# Nanobody substitutions against an Rrf2 family regulator

The target was an Rrf2 family transcriptional regulator from Gammaproteobacteria.

Target sequence: MQIAKSTDYALRVLIYAFSKQRELVTQQEIADFFDISREHLRKIVHELAKGGFLVTRRGKNGGIALARHASEINVAEVVMLFETKAALIDCDGMACVLSSNCRLRSVFNEADRSFMQTLAKYSLADIVNDSTQRLIFA

Starting nanobody, numbered sequentially: EVQLVESGGGLVQAGGSLRLFCAASGFTLSDFLVAWLRQAPGKRREWVALISKSGLPVYADSVKDRFTISRDNAKNTVSLQMNSLKPEDTAIYFCARYGSGEPALWGQGTQVTVSS

Here is the predicted structure of the unmutated complex.
Amino acid sequence: MQIAKSTDYALRVLIYAFSKQRELVTQQEIADFFDISREHLRKIVHELAKGGFLVTRRGKNGGIALARHASEINVAEVVMLFETKAALIDCDGMACVLSSNCRLRSVFNEADRSFMQTLAKYSLADIVNDSTQRLIFA
Amino acid sequence: EVQLVESGGGLVQAGGSLRLFCAASGFTLSDFLVAWLRQAPGKRREWVALISKSGLPVYADSVKDRFTISRDNAKNTVSLQMNSLKPEDTAIYFCARYGSGEPALWGQGTQVTVSS
């Protein structure tokens, strides 16, 4: 099972911005560090800014930074913002149409709750350590 | 005009219960992720609970098993049932909505005070 690329990249952007505390970072340096296309990164930064996770400043001294303290950014919040799928399994037009009590969907909904509840234990501050920061600053 | 308004706060003794409401006007709340956050005196704002568009609830460890977030789409509201309240639950509680291609929107908050 694999999370969407946009979700993965969103978390990486937040990790990078946190590791560069007190500094504005450019989208170009993030794109270079993670090898992400500038077009894709621009969309992710836009969504994070709209969600209140990043602030952006234009101009030659512009860039991005965290909008909230890293301990206030919950991993589950970010994942839910970028994961647009309503359910892990699509019952569209099949067993669910013929059944008012789709057991398969119920089982996967239970799994989804457990997955998200595990992520909810962690803030951005919890997932970044000294090794991560050294790699970014290296 | 779009807005979120919290209600249901107040004073309660430890061990008691309160139910908070987050009411949306000017938009359909079921199109959005909704979160409850709180800020205690002298502390940073912290995340409390989140409910997905489809109704999947998620909770901070400090409130898990005591708080229940739920949607009422007919009333265009999200609620937070708070049971077994403790003095450390004393805070201003805010609701926020996210997603659907719109900027985040925050309410102004409702005070919850839990006396020992």

All structures and binding effects here are model predictions, and experiments might show something different.

## Trial 1: L50F

The binder's L50, in CDR2, rested against target M80. With L50F, predicted binding worsened. The variant could not be placed confidently on the target, perhaps because the rigid ring was too bulky for leucine's space.

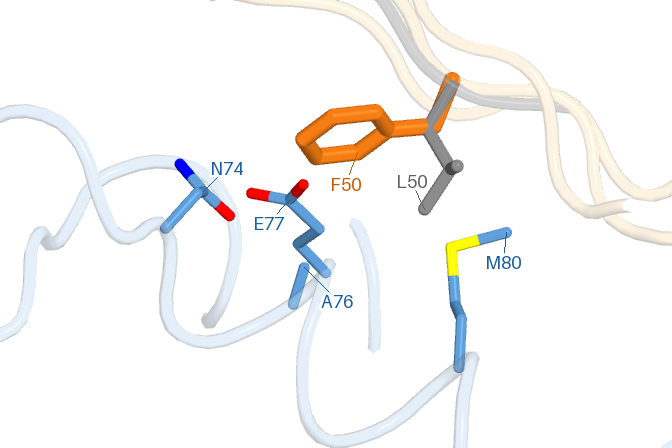
L50F near target N74, A76, E77 and M80, with the old side chain gray, the new one orange and target residues blue. These views use one predicted model apiece and draw its polar contacts as dashes; only those that persist from model to model count as bonds in the text.

## Trial 2: L56S

L56, in CDR2, lay against target M80, D112, R113 and M116. Swapping in serine left a weaker predicted binder. No reliable pose emerged, and serine was probably too short and polar to cover this patch.

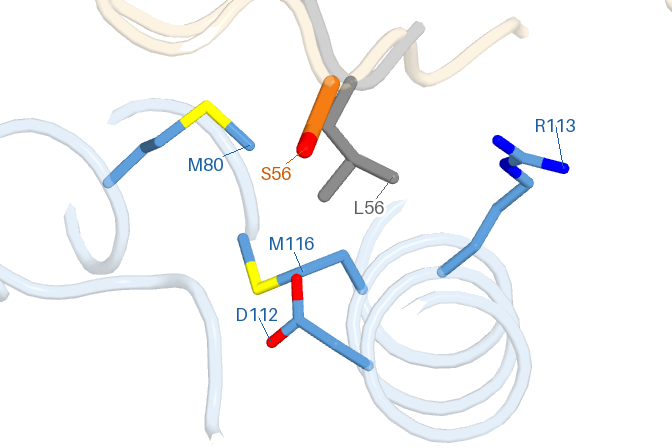
L56S with target M80, D112, R113 and M116.

## Trial 3: Y59T

Y59, in CDR2, hydrogen-bonded through its backbone to target Q117. Y59T left predicted binding about the same and was not kept. The bond survived, which likely explains why the ring was dispensable. Binder L50 gained contact with target E77, while binder K64 lost Q117.

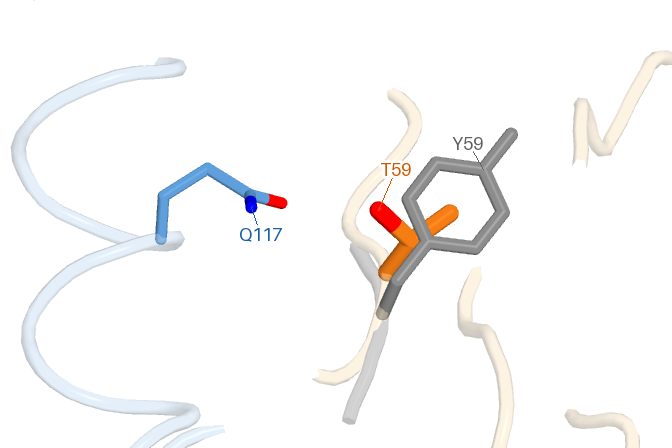
Y59T with target Q117.

## Trial 4: V58T

V58, in CDR2, touched target M116 and Q117. The V58T variant was predicted to engage the target far less strongly than the best design so far. Its placement was uncertain. Threonine has nearly valine's shape, so the likely cost was a hydroxyl where a methyl had sat in nonpolar surroundings.

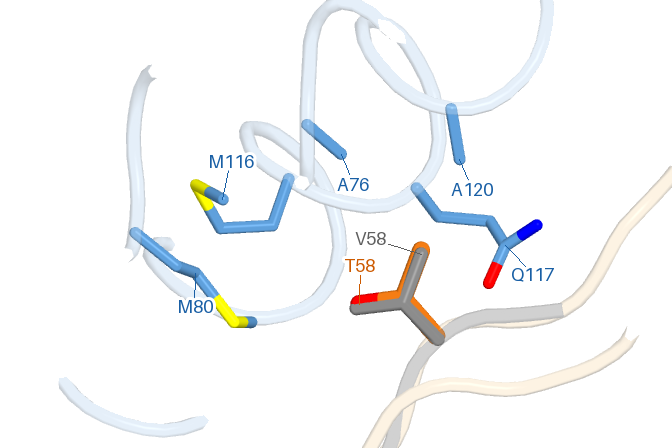
V58T laid onto the earlier design's pose, with target A76, M80, M116, Q117 and A120.

## Trial 5: L56M

L56M replaced the leucine that touched target M80, D112, R113 and M116. Predicted binding improved, making this the best design so far. Methionine kept D112, R113 and M116 but gave up M80. Its flexible, unbranched chain may have fitted better along M116 and the carbon stems of the charged residues.

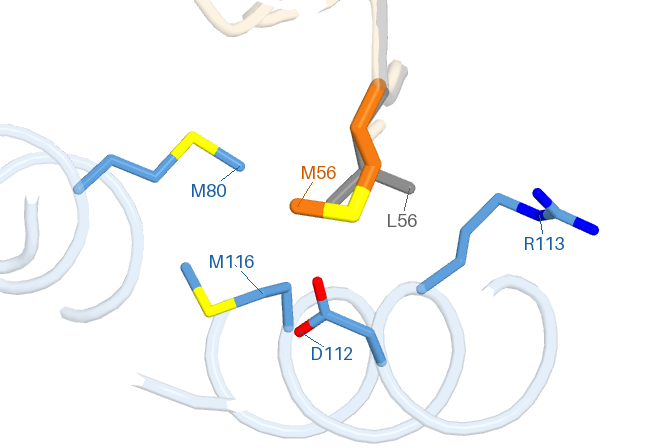
L56M with target M80, D112, R113 and M116.

## Trial 6: M56Y

The newly adopted M56 lay along target D112, R113 and M116. Swapping in tyrosine gave a much weaker predicted binder. Y56 touched M80, R113 and M116 and hydrogen-bonded to D112, while binder D61 reached target K121. These gains do not explain the loss, though a stiff ring may have suited the site poorly.

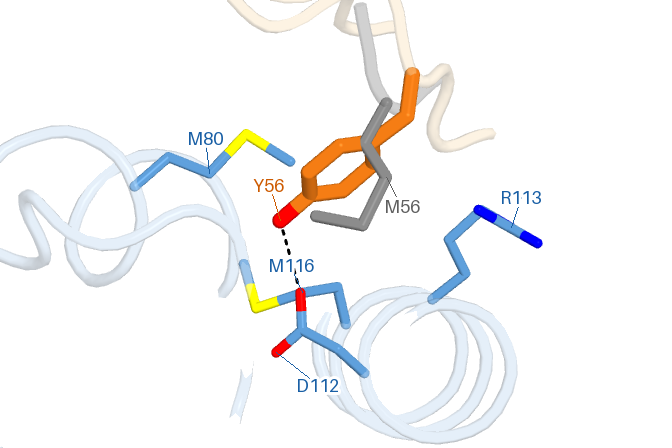
M56Y with target M80, D112, R113 and M116.

## Trial 7: G101A

G101, in CDR3, made a backbone hydrogen bond to target K50. G101A weakened predicted binding. The bond persisted, so the contacts offer no explanation. The loop may need a backbone conformation that glycine adopts most easily.

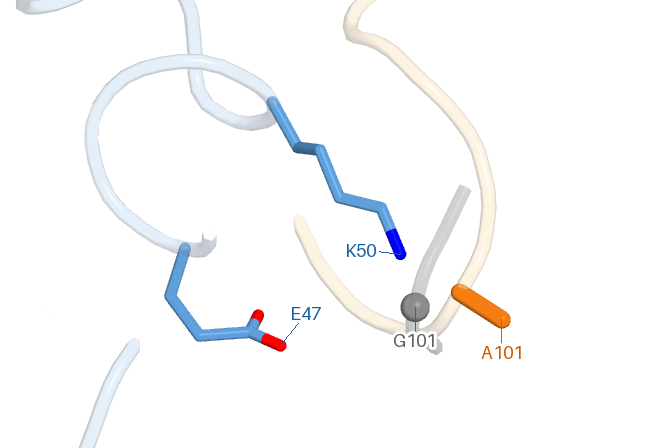
G101A with target E47 and K50.

## Trial 8: G99K

G99, in CDR3, only grazed target L81. The G99K variant was predicted to bind far less strongly than the best design so far. Lysine likewise just brushed L81. Binder S100 and the G101 backbone gained hydrogen bonds to target E47, while binder S52 lost M80. The long side chain may have pushed the loop into a less favorable arrangement.

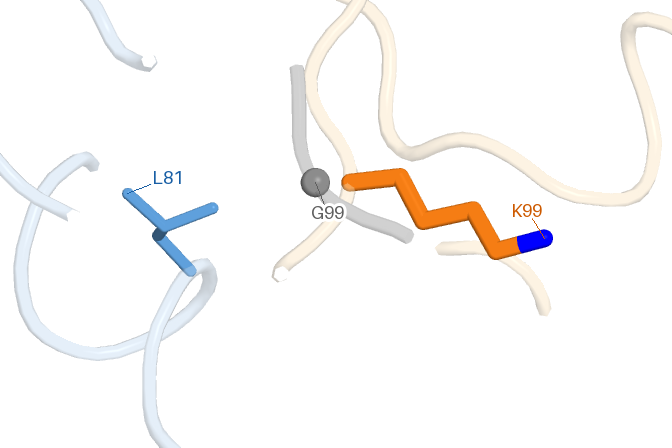
G99K with target L81.

## Trial 9: G99F

G99F put an aromatic ring on the same glycine at the edge of target L81. Predicted binding worsened sharply. No dependable pose was found. With charged and hydrophobic replacements both faring badly, the position probably needed glycine's small size or backbone freedom.

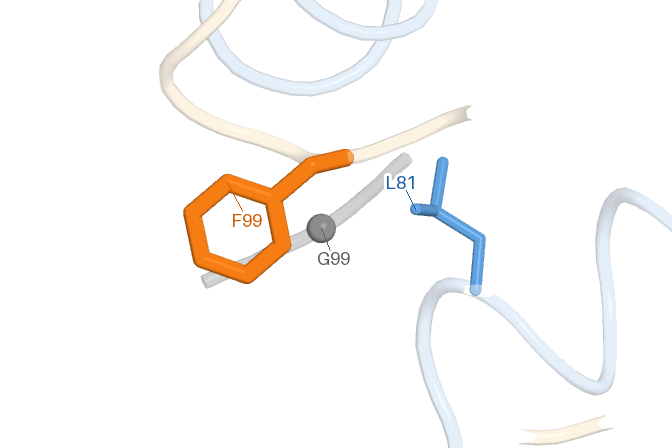
G99F with target L81.

## Trial 10: P103G

P103, in CDR3, made only slight contact with target K50 in the best design so far. Swapping in glycine left a far weaker predicted binder. Its position on the target was unresolved. Removing the side chain may have loosened the loop next to A104, whose backbone bonded to K50.

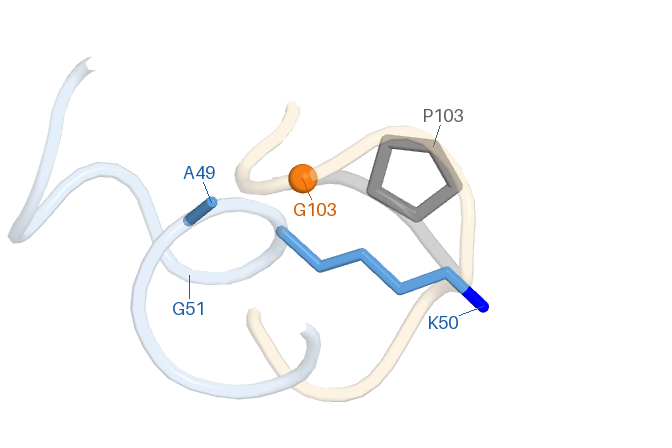
P103G laid onto the earlier design's pose, with target A49, K50 and G51.

## Trial 11: M56H

M56H replaced the methionine lying against target D112, R113 and M116. It greatly weakened predicted binding. The complex could not be modelled with confidence. Together with serine and tyrosine, histidine suggested that this site preferred a flexible, nonpolar chain to a small polar group or a ring.

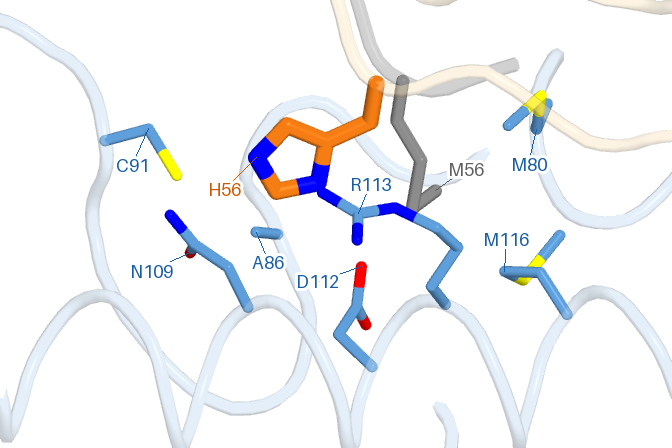
M56H with target M80, A86, C91, N109, D112, R113 and M116.

## Trial 12: A104H

A104, in CDR3, touched target G51 and formed a backbone-to-backbone hydrogen bond with target K50. The A104H variant was predicted to engage the target much less strongly than the best design so far. It had no trustworthy pose. The two backbones approached closely here, probably leaving no room for a ring.

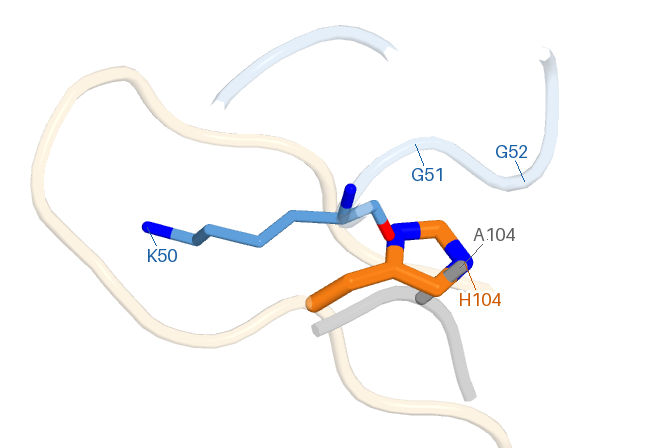
A104H with target K50, G51 and G52.

## Trial 13: G101Q

G101Q added a long polar side chain to the glycine whose backbone bonded to target K50. Predicted binding worsened. The bond remained, and binder L50 and D61 gained contacts with target A76 and K121, respectively. As with alanine, the cost may have lain in loop conformation.

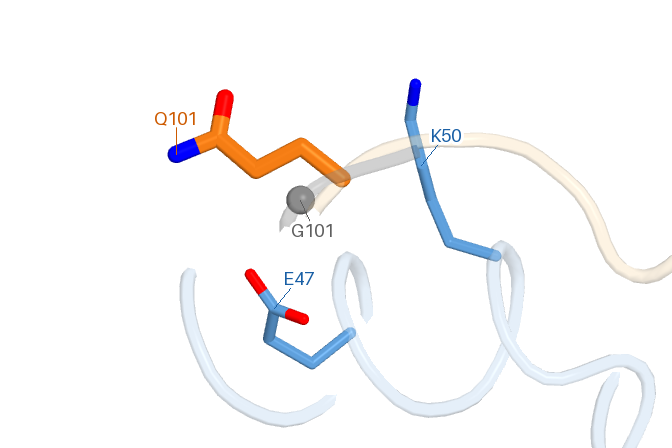
G101Q with target E47 and K50.

## Trial 14: P103N

P103N replaced the proline that skimmed target K50. Swapping in asparagine gave a stronger predicted binder, which became the best design so far, with M56 retained. N103 itself hardly met K50. However, binder L37 gained contact with target E72, and binder Y98 moved its hydrogen bond from the side chain of target E77 to its backbone. The benefit was probably indirect: asparagine may have let the loop resettle without making it as loose as glycine did.

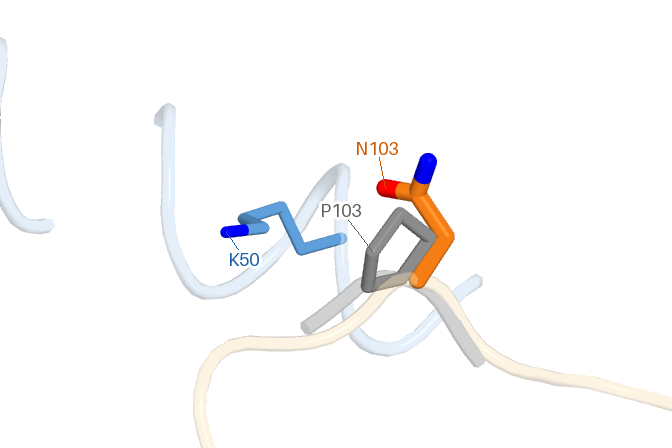
P103N with target K50.

## Trial 15: Y59P

Y59 still held target Q117 through a backbone hydrogen bond. Y59P greatly weakened predicted binding. Proline lost that bond and only grazed target A120. Binder L37 and R45 also lost target E72, and R45 moved away from the like-charged target R68. Unlike threonine, proline has no backbone NH and restricts the chain's shape, either of which could have disrupted the bond.

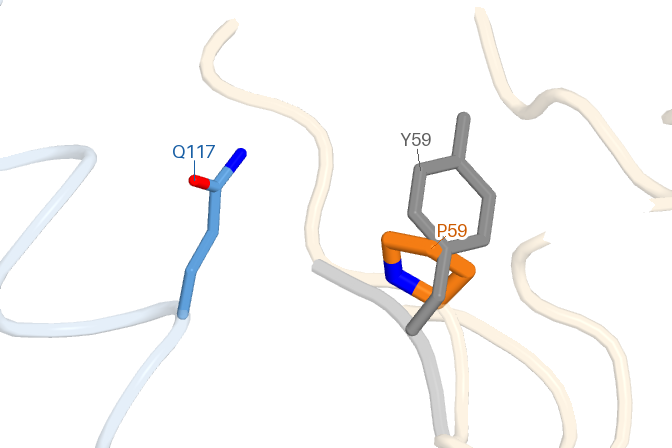
Y59P with target Q117.

## Trial 16: G101K

G101K put a positive charge on the glycine bonded to target K50. The variant was predicted to bind less strongly than the best design so far. K101 lost the bond and scarcely touched K50. Binder S100 reached target E47, but binder Y98 lost target F53 and L81, and its hydrogen bond returned to the E77 side chain. Repulsion from K50 may have contributed, though the losses with alanine and glutamine pointed to a general preference for glycine.

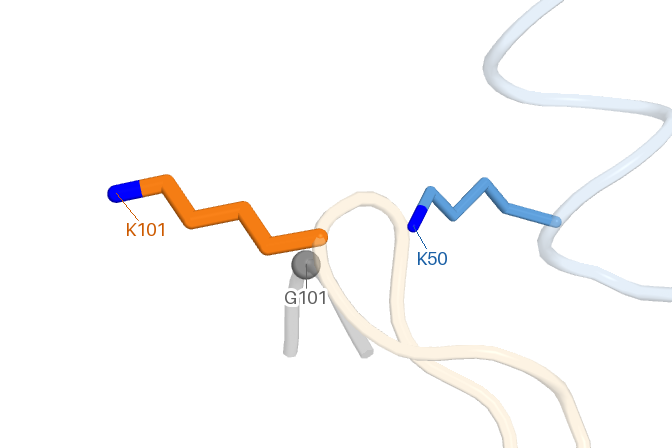
G101K with target K50.

## The final design

The best design overall carried L56M+P103N. It was predicted to bind far better than the start, with moderate confidence in the modelled interface.

Final sequence: EVQLVESGGGLVQAGGSLRLFCAASGFTLSDFLVAWLRQAPGKRREWVALISKSGMPVYADSVKDRFTISRDNAKNTVSLQMNSLKPEDTAIYFCARYGSGENALWGQGTQVTVSS

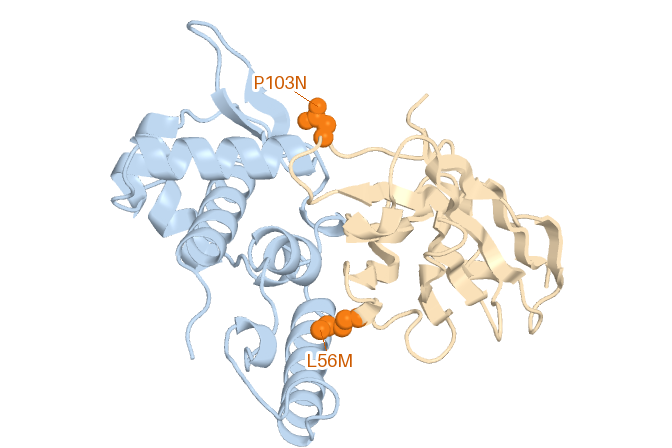
The final complex, with the target pale blue, the binder pale orange and side chains that differ from the start as orange spheres.

## What the target wants from a binder

The predictions favored nonpolar side chains of moderate size against the target helices bearing M80 and M116: leucine at binder position 50, valine at 58 and, best of those tried, methionine at 56. They disfavored rings at 50 and 56, and polar replacements at 56 and 58. Position 59 accepted tyrosine or threonine, which preserved the backbone bond to target Q117, but not proline.

In CDR3, the predictions favored backbone hydrogen bonds from G101 and A104 to target K50, with glycine at 99 and 101, a small residue at 104, and asparagine over proline or glycine at 103. Larger side chains at 99, 101 and 104 were best avoided, even when new contacts appeared.

The rest of the modelled interface was never varied. It included binder L33 against target M80 and L81, W47 against N74, E77 and A120, and Y98 against F53, L81 and the E77 backbone. Binder R44 hydrogen-bonded to target H69, and R45 formed a salt bridge with E72.